# Tuning an antibody Fv against a Mycoplasmopsis HARE-type HTH protein

The target was an HTH HARE-type domain-containing protein from Mycoplasmopsis, and the sequence used may be just one domain of it. The site lay mostly on helices, with some strand and loop residues alongside. All structures and outcomes here were predicted by a model, and none was measured.

Target sequence: MKESGGCMKTMLSIALEYISEKSKDGKNIKFNDIFKEIKANLNDKWVAEAENKNLDFKDLETNKKGELYRLLTVDSRFVHKGNNEWTIRNGFEINK

Starting Fv: VH: QVQLVQSGAEVKKPGSSVKVSCKASGYTSDYADINWVRQAPGQGLEWMGWILRVFGTIYYNPKFKGRVTITADKSTSTAYMELSSLRSEDTAVYYCARRDHIDDGDYWGQGTTVTVSS VL: DIVMTQSPDSLAVSLGERATINCRSSQSHLFSNGVFDLEWYQQKPGQPPKLLIYKITNRASGVPDRFSGSGSGTDFTLTISSLQAEDVAVYYCFHTTSKTNTFGGGTKVEIK

Predicted complex (target, then binder):
């Protein structure tokens, strides 16, 4: 879905950038840390979305967690390393 | 190892509701998707919705216009799908399916036949 | 709303010959939010569906080498390189997103 008003950060783009950067030393990244980074970037949008749609923010945030988990599991660039920790597949580089 | 056993066949009148259960045994990861899929006689597969239990995230096919409610009971490893305001075209076999994208798991219940007739 | 269109609706192929099934999505799902998964399912009469292919090209456990998946963007293909009698079934593509899922209409494969 397009955001209005130009170049927008997305859940995918934040996840790709964050995991790619944080996993450079061979570290695996915890799901909750990925979600924290995404929330830090998108929380104001999520608050506005909840208000505009008359949604409980807790329920909206729950849905965003599920969206992130689904995204990490279906996108081939992400690799699950156990204990809900993630890295970027070897041989992929993020286009800048 | 994973087994999904669904509740038995049901015959329902138009306007009523049906609630189909799907009990998992063996592997019980909360991170696997639980999907509900139906198939009317002689027709293709139709996705109804899914739940991701670890977070309580639920998404529905909007075609059903709020007639579908998906729930889960973690203590009994049982998922439920309730379809309300039944119509004759809701006559179908209803499947639960558990998809685990981490270990590529794919598990289907045996199907529950729901017949809606006056 | 994503529509998955399969072609052909039915296909008759001689034993040992190649069967090719196409699936087209109404929109490309390499959108800014992610790469969507495209799966293929096999359903034999009287049975629930069975996963054959996930993430466009990966064979599920126990699936013979004669099954392969390919494609990108909006166009995807399931190929059975040498049809066997046990491959008589209806085949469905299945598009997944971070939110919703959609089956194609199905392709019935029969022995000619």
């Amino acid at each position: 879905m397009k955001e209005s008003g130009g170049c927008m950060k997305t859940m995918l783009s934040i996840a790709l950038e964050y995991i790619s950067e944080k996993s450079k030393d061979g570290k695996n990244i915890k799901f909750n840390d990925i979600f924290k980074e995404i929330k830090a970037n998108l929380n104001d949008k999520w608050v506005a979305e909840a208000e505009n749609k008359n949604l409980d923010f807790k329920d909206l945030e729950t849905n965003k967690k599920g969206e992130l988990y689904r995204l990490l599991t279906v996108d081939s660039r992400f690799v699950h390393k156990g204990n809900n920790e993630w890295t970027i597949r070897n041989g992929f580089e993020i286009n800048k | 190892q994973v087994q999904l056993v669904q509740s038995g066949a049901e015959v329902k009148k138009p306007g009523s509701s049906v609630k189909v259960s799907c009990k998992a045994s063996g592997y019980t990861s909360d991170y696997a998707d639980i999907n509900w899929v139906r198939q009317a006689p002689g027709q293709g597969l139709e996705w109804m919705g899914w739940i991701l239990r670890v977070f309580g995230t639920i998404y529905y096919n909007p075609k059903f216009k709020g007639r579908v409610t998906i729930t889960a009971d973690k203590s009994t490893s049982t998922a439920y799908m309730e379809l309300s305001s039944l119509r004759s075209e809701d006559t179908a076999v209803y499947y639960c399916a558990r998809r685990d994208h981490i270990d590529d798991g794919d598990y289907w219940g045996q199907g529950t036949t729901v017949t809606v007739s006056s | 709303d994503i529509v998955m269109t399969q072609s052909p609706d039915s296909l008759a192929v001689s034993l040992g010959e190649r069967a090719t099934i196409n699936c087209r999505s109404s929109q490309s799902h390499l959108f800014s939010n992610g790469v969507f998964d495209l799966e293929w399912y096999q359903q034999k009469p009287g049975q629930p569906p069975k996963l054959l292919i996930y993430k466009i090209t990966n064979r599920a456990s126990g699936v013979p080498d004669r099954f392969s998946g390919s494609g990108s963007g909006t166009d995807f293909t399931l190929t059975i390189s040498s049809l066997q009698a046990e491959d008589v079934a209806v085949y469905y593509c299945f598009h997944t997103t971070s939110k919703t899922n959609t089956f194609g209409g199905g392709t019935k494969v029969e022995i000619k």

Binder residues carry HC (heavy chain) or LC (light chain), and residues with neither prefix belong to the target. Numbering runs sequentially along each chain, without an antibody scheme. A script chose the edits, and each variant was built on the best design so far and compared with it.

In the starting model, CDR-H2 lay along the target helix from T62 to Y69, while CDR-H3 reached T73, H80 and W86. CDR-H1 met Y69, R70 and N84, CDR-L3 faced E67 and R70, and the other light-chain loops covered T73 to D75.

## CDR-H2 beside target Y69

Introduced into the binder, HC L52I + HC T57M gave a predicted affinity far below that of the starting design. HC L52 had rested against Y69, while HC T57 had hydrogen-bonded to the T62 backbone and touched N63 and G66. Isoleucine moves the side-chain branch closer to the backbone, and methionine replaces a short hydroxyl-bearing group with a long nonpolar one. Either might have fitted poorly against the helix, but the variant could not be placed reliably on the target, so the cause stayed open.

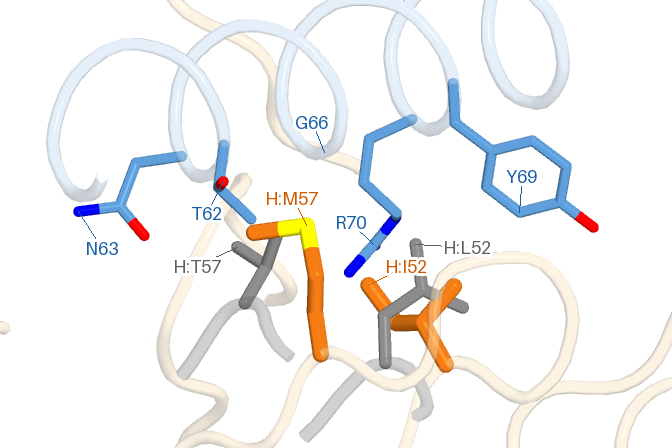
HC L52I + HC T57M near target T62, N63, G66, Y69 and R70, with old side chains in gray, new ones in orange and target residues in blue. Throughout, dashed lines are the polar contacts of just the one model drawn; the description keeps to bonds found in a majority of the models.

Checked in silico, HC L52P + LC G34R looked like a major downgrade. This pair replaced the leucine next to Y69 and a CDR-L1 glycine that only grazed D75. Proline restricts the backbone, and arginine adds bulk and charge where there was no side chain. With no trustworthy bound model, neither could be singled out, and the starting design was kept.

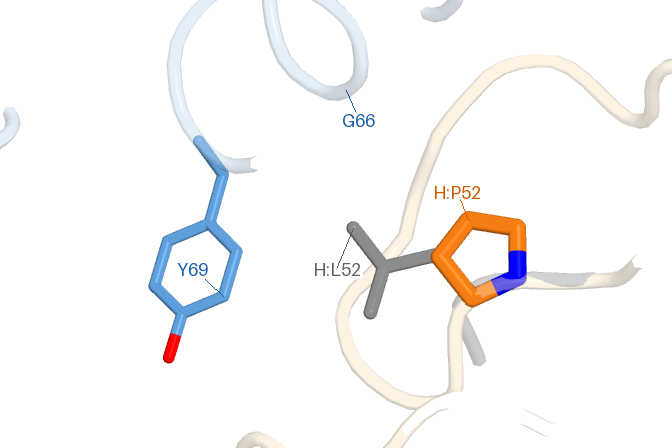
HC L52P near target G66 and Y69, with the variant laid onto the earlier design's pose.

## CDR-L3 and the charges at target E67 and R70

LC N101D versus the best design so far came out stronger in predicted binding. The asparagine had hydrogen-bonded to R70, and the aspartate made a salt bridge with it. The two side chains are nearly the same shape, so the likely benefit was a complementary charge without extra bulk, beside an arginine already paired with HC D33. Elsewhere, HC L52 gained contact with G66 and HC Y31 lost its packing against N84. The edit was carried forward.

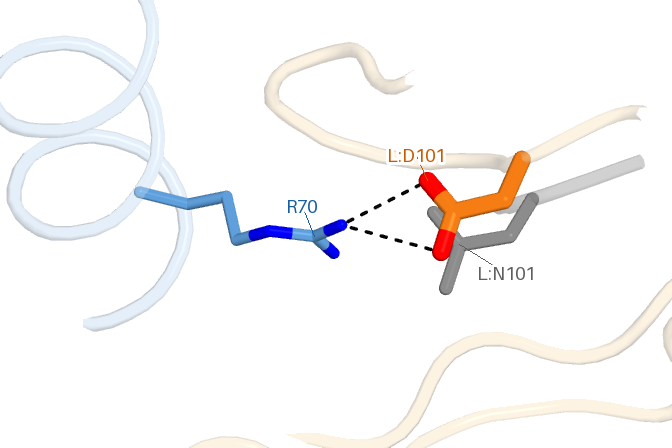
LC N101D beside target R70.

Following LC T96V, the target was predicted to be bound better than by the best design so far. Threonine and valine both sat at the very edge of contact with R70 and V74, so the contacts did not explain the gain. Exchanging a hydroxyl for a methyl may have suited the loop's own packing. This edit was kept too.

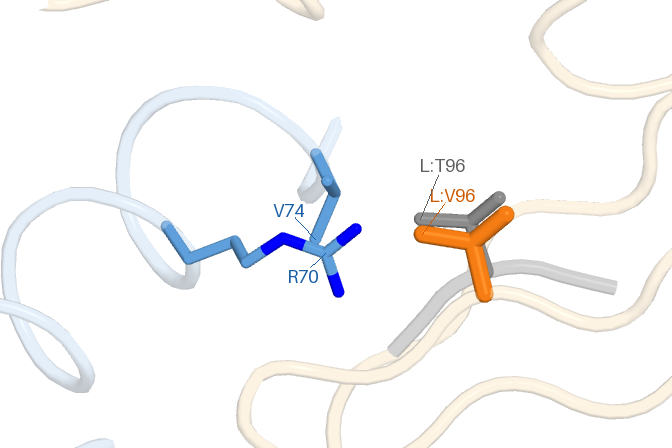
LC T96V near target R70 and V74.

HC W50D + LC K99Y was predicted to render the binder far less potent at binding than the best design so far. HC W50 had lain against R70, and the aspartate formed a salt bridge there instead. LC K99 had touched E67 while sitting near the like charge of K64, and the tyrosine hydrogen-bonded to E67.

Those exchanges sound reasonable, but CDR-H2 lost hydrogen bonds from HC T57 to the G66 backbone, from the HC I58 backbone to N63, and from HC Y59 to E67. Perhaps the large tryptophan had been supporting that loop, although the lysine replacement could also have contributed.

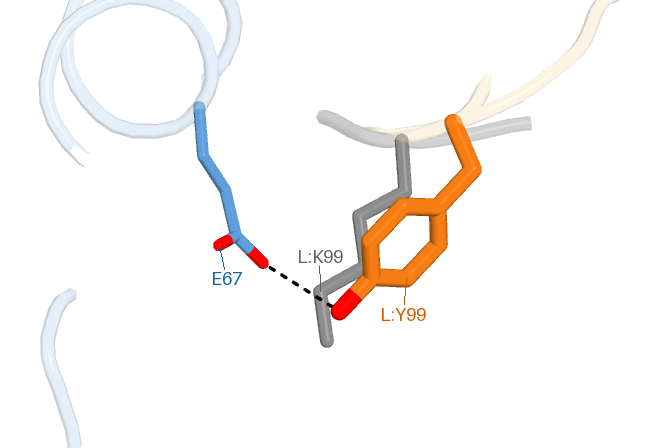
LC K99Y beside target E67.

## CDR-H2 along the helix, and the light-chain loops

On its own, HC F55M compromised the predicted affinity. The phenylalanine had nestled against F31, K65, G66 and Y69, and methionine kept all but K65. A patch made of aromatic rings, a glycine and a lysine's hydrocarbon stem probably suited a broad, rigid ring better than a flexible chain, even a hydrophobic one.

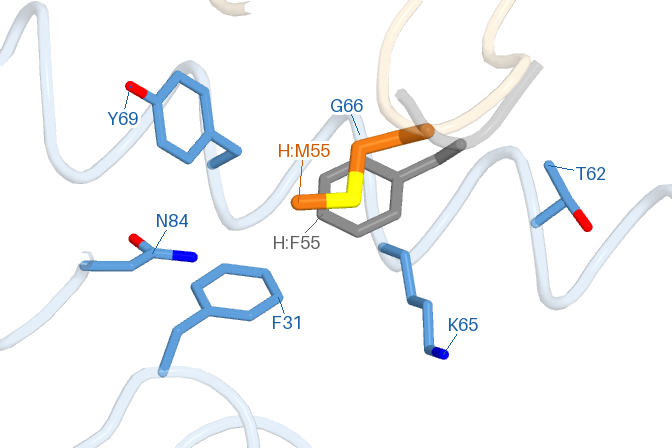
HC F55M among target F31, T62, K65, G66, Y69 and N84.

In the computed comparison, HC F55D + LC K99N looked like a severe downgrade. The edits removed the ring from that same patch and the positive charge from beside E67. No dependable bound arrangement emerged, so the new contacts were unknown. Burying a carboxylate against F31 and Y69 would plausibly be costly, but its share of the loss was not isolated.

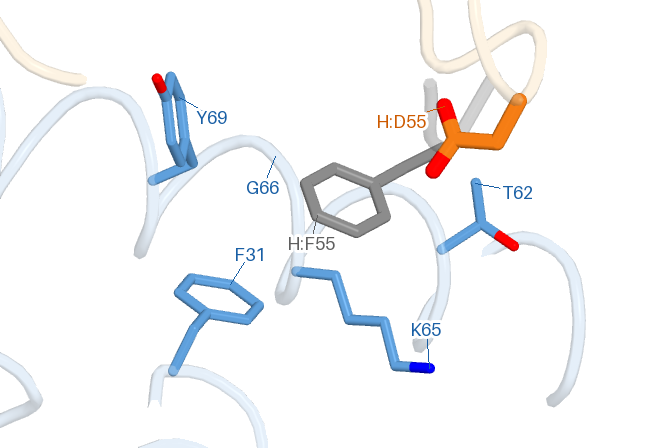
HC F55D near target F31, T62, K65, G66 and Y69, with the variant laid onto the earlier design's pose.

Against the best design so far, HC T57A + LC V35S was modelled as the stronger binder. HC T57 had hydrogen-bonded to the backbone at T62 and G66 and touched N63 and G66, whereas alanine simply rested on T62. LC V35, by then lying against L12 and L71, became a serine that sat against D75 and hydrogen-bonded to D75 and R77. HC Y59 also gained a hydrogen bond to the N63 backbone, and LC S98 gained contact with R70.

A smaller residue may have let CDR-H2 settle, or a hydroxyl may have suited the charged target loop. Both edits were carried forward, with the credit unresolved.

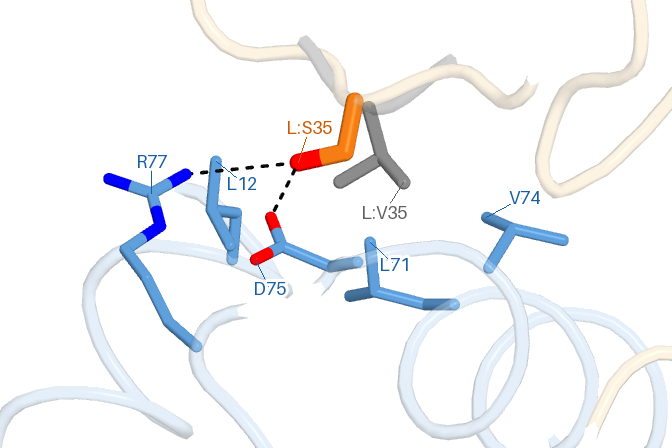
LC V35S near target L12, L71, V74, D75 and R77.

## Around target R70 and its neighbours

After LC S98A, the target was expected to be bound about as well as before. Alanine touched E67, R70 and L71 just as serine had, which suggested that the hydroxyl added little. The hydrogen bond from LC S35 to R77 disappeared without an evident cost. The edit was not adopted.

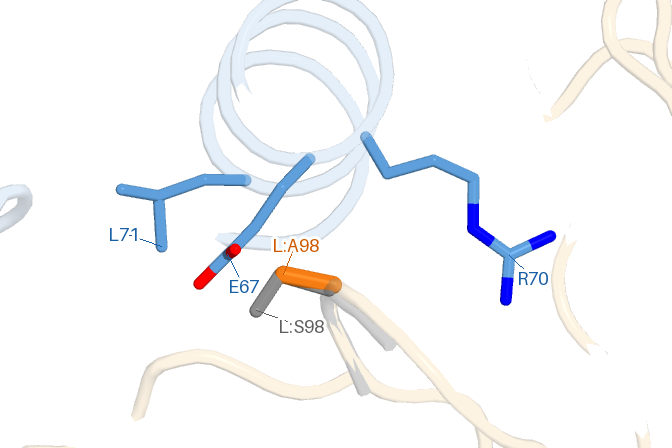
LC S98A beside target E67, R70 and L71.

HC D33E left the binder about equally potent at binding in the model. Both acids lay against R70 and formed a salt bridge with it, so the extra methylene seemed tolerable while the charge pairing held. LC S35 again lost its bond to R77, and HC D33 was retained.

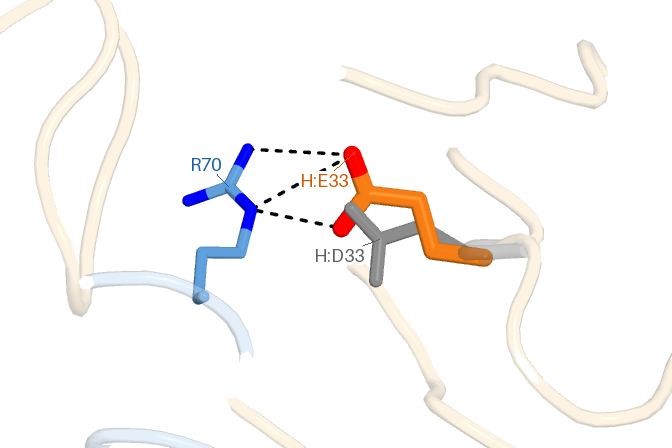
HC D33E beside target R70.

Introduced together, HC I58A + LC K55L lowered the predicted affinity. HC I58 bonded to N63 through its backbone, and alanine preserved that. LC K55 had hydrogen-bonded to the T73 backbone, which a leucine side chain cannot do, and the replacement only brushed V74. HC Y59 gained packing against E67 but lost its bond to the N63 backbone, and HC H101 came away from R70 and V74. The loss may have reflected these wider shifts, which could not be assigned to either edit.

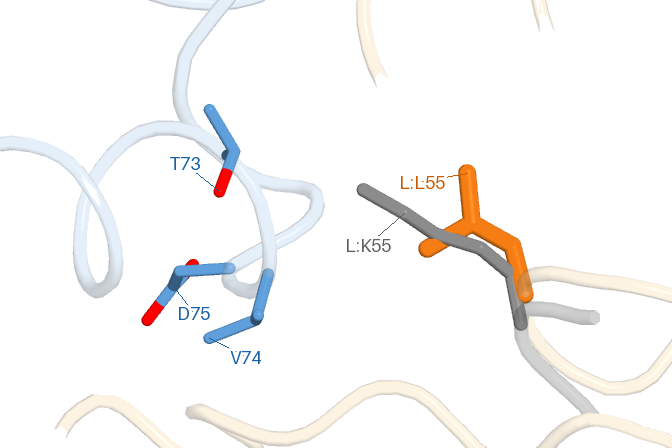
LC K55L near target T73, V74 and D75.

## The aromatic patch and the helix face

Checked computationally, HC F55Y looked like a wash. Tyrosine kept the ring against F31, K65 and Y69 and added a hydrogen bond to N84, while HC H101 lost contact with V74 and LC S35 lost its bond to R77. This fitted the idea that the ring was what counted, since a new hydrogen bond often does little more than replace one with water. The phenylalanine stayed.

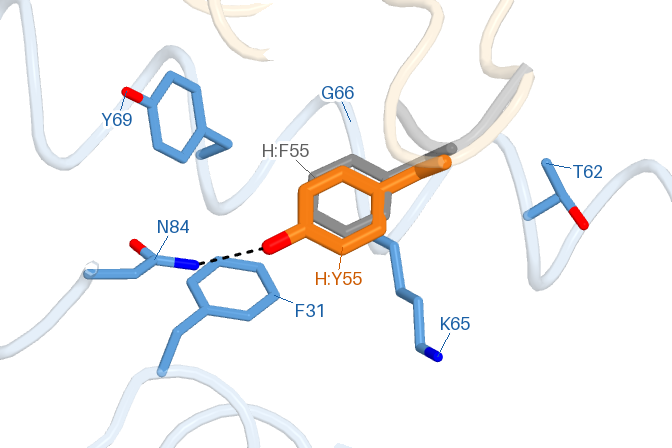
HC F55Y among target F31, T62, K65, G66, Y69 and N84.

LC S98F versus the best design so far was weaker in predicted binding. The ring touched E67, R70 and L71, the same partners that serine and alanine had reached. Around it, LC N33 gained contact with L12 and a backbone hydrogen bond to R77, and HC Y59 gained packing against E67. However, packing was lost between HC A57 and T62, HC H101 and R70, and LC S35 and D75. The added bulk probably shifted how the Fv sat on the target.

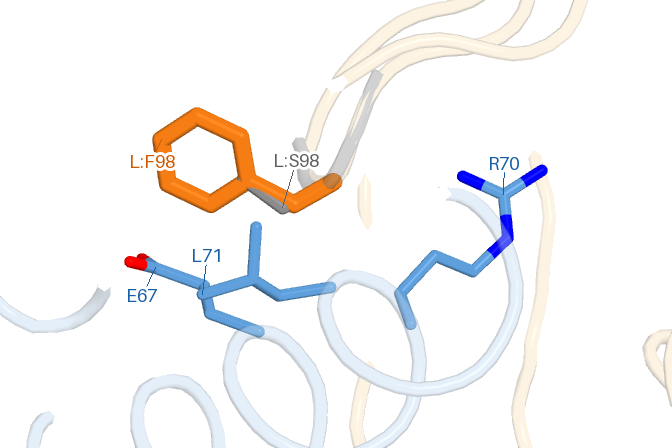
LC S98F beside target E67, R70 and L71.

Following HC H101R + LC D37T, the target was predicted to be bound better than by the best design so far. HC H101 had hydrogen-bonded to R70 and touched R70, T73 and V74. Arginine kept only T73 and brought a like charge near R70, while LC T37 lay against V74 as the aspartate had. HC Y31 gained a hydrogen bond to N84, but HC I102 lost contact with T73, and the bonds from LC S35 to R77 and from LC K55 to the T73 backbone went as well.

The contacts did not readily explain the gain. Removing a charge from beside the nonpolar V74 may have helped, but neither edit was tested alone. Both were carried forward.

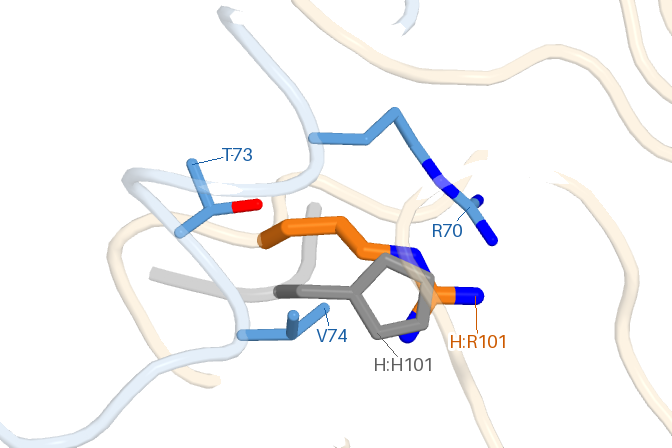
HC H101R near target R70, T73 and V74.

## The flanks near target N63 and V74

HC F55T + LC S35H was expected to make the binder less potent at binding than the best design so far. Threonine kept K65 and G66 but no longer reached F31 or Y69. Histidine gave up the serine's hydrogen bond and packing with D75 and touched L12 instead. HC A57 moved from T62 to N63, and HC Y31 lost its bond to N84. The result agreed with a preference for a ring at HC position 55, though the light-chain edit could have mattered too.

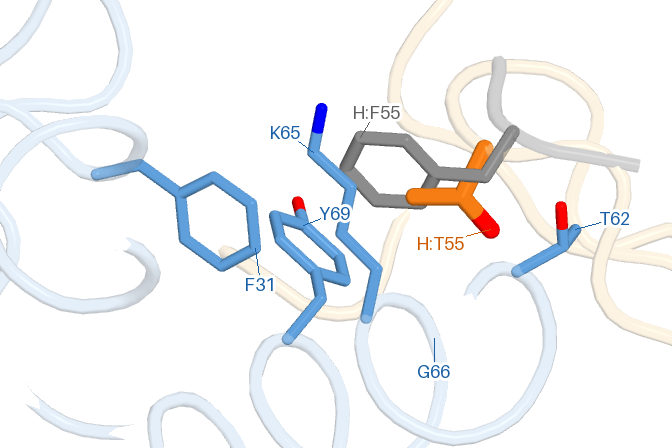
HC F55T near target F31, T62, K65, G66 and Y69.

With HC Y59F + LC K55Q in the binder, predicted affinity was roughly conserved. Phenylalanine stayed against N63 but, lacking the hydroxyl, made no hydrogen bond to E67 or the N63 backbone. LC K55 was by then only skimming T73, and glutamine did the same. The tyrosine's hydrogen bonds therefore seemed dispensable, unless the two edits offset each other. Neither was adopted.

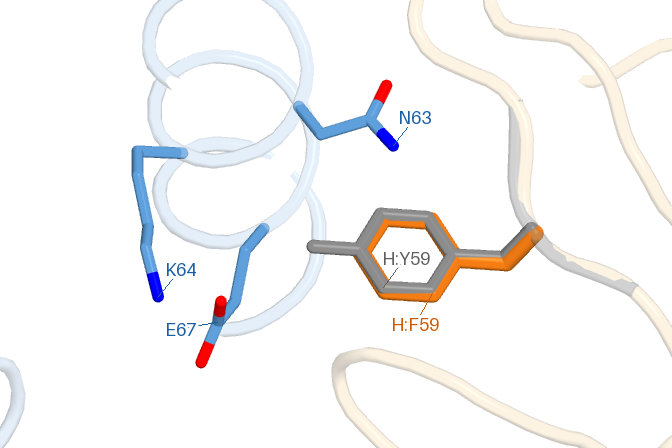
HC Y59F near target N63, K64 and E67.

In silico, LC V96Y looked like a downgrade. Valine had made only glancing contact with R70 and V74, whereas tyrosine pressed against V74. That added contact did not account for the loss, but the large ring may have crowded a position better suited to a compact side chain. The valine stayed.

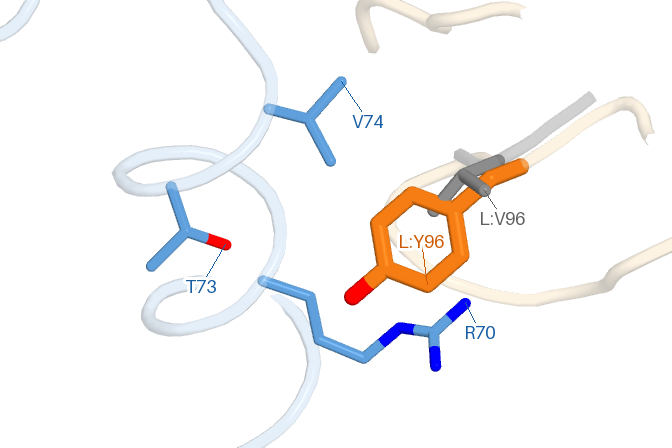
LC V96Y near target R70, T73 and V74.

## The whole interface

The best design overall came from the HC H101R + LC D37T variant. Relative to the start, it carried HC T57A + HC H101R + LC V35S + LC D37T + LC T96V + LC N101D. It was predicted to bind far better than the starting Fv, and its interface was modelled with confidence.

Final Fv: VH: QVQLVQSGAEVKKPGSSVKVSCKASGYTSDYADINWVRQAPGQGLEWMGWILRVFGAIYYNPKFKGRVTITADKSTSTAYMELSSLRSEDTAVYYCARRDRIDDGDYWGQGTTVTVSS VL: DIVMTQSPDSLAVSLGERATINCRSSQSHLFSNGSFTLEWYQQKPGQPPKLLIYKITNRASGVPDRFSGSGSGTDFTLTISSLQAEDVAVYYCFHVTSKTDTFGGGTKVEIK

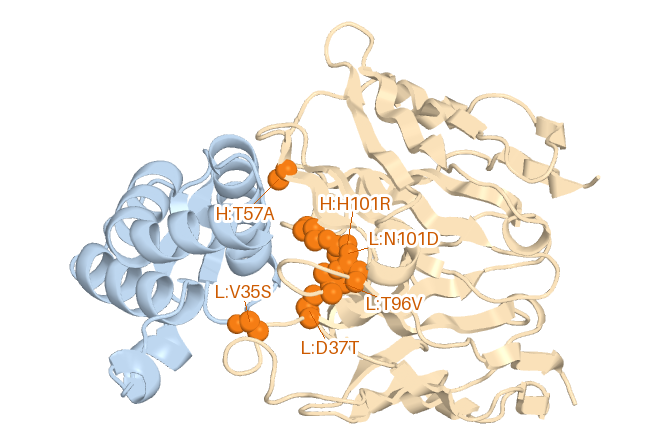
The whole final complex, with the target in pale blue, the binder in pale orange and side chains that differ from the start as orange spheres.

The predictions favored acidic side chains around target R70, with aspartate at LC 101 and either aspartate or glutamate at HC 33. HC W50 lay against the same arginine, and the pair of edits that put another acid in its place fared far worse. On the F31 and Y69 patch, they favored phenylalanine or tyrosine at HC 55, with HC L52 alongside, although that leucine was only ever changed in pairs. HC Y31 and HC I102 also covered Y69 but were never edited.

Elsewhere, the favored designs had small side chains: serine or alanine at LC 98, and valine over threonine or tyrosine at LC 96. Alanine at HC 57 near T62 with serine at LC 35 near D75 was supported only as a pair, as was threonine at LC 37 near V74 with arginine at HC 101.

The predictions argued against removing the ring at HC 55 or putting large rings at LC 96 and LC 98. On the less direct evidence of paired edits, they also favored leaving HC W50, HC L52 and the E67 partner LC K99 alone, even where a replacement offered a new hydrogen bond or salt bridge.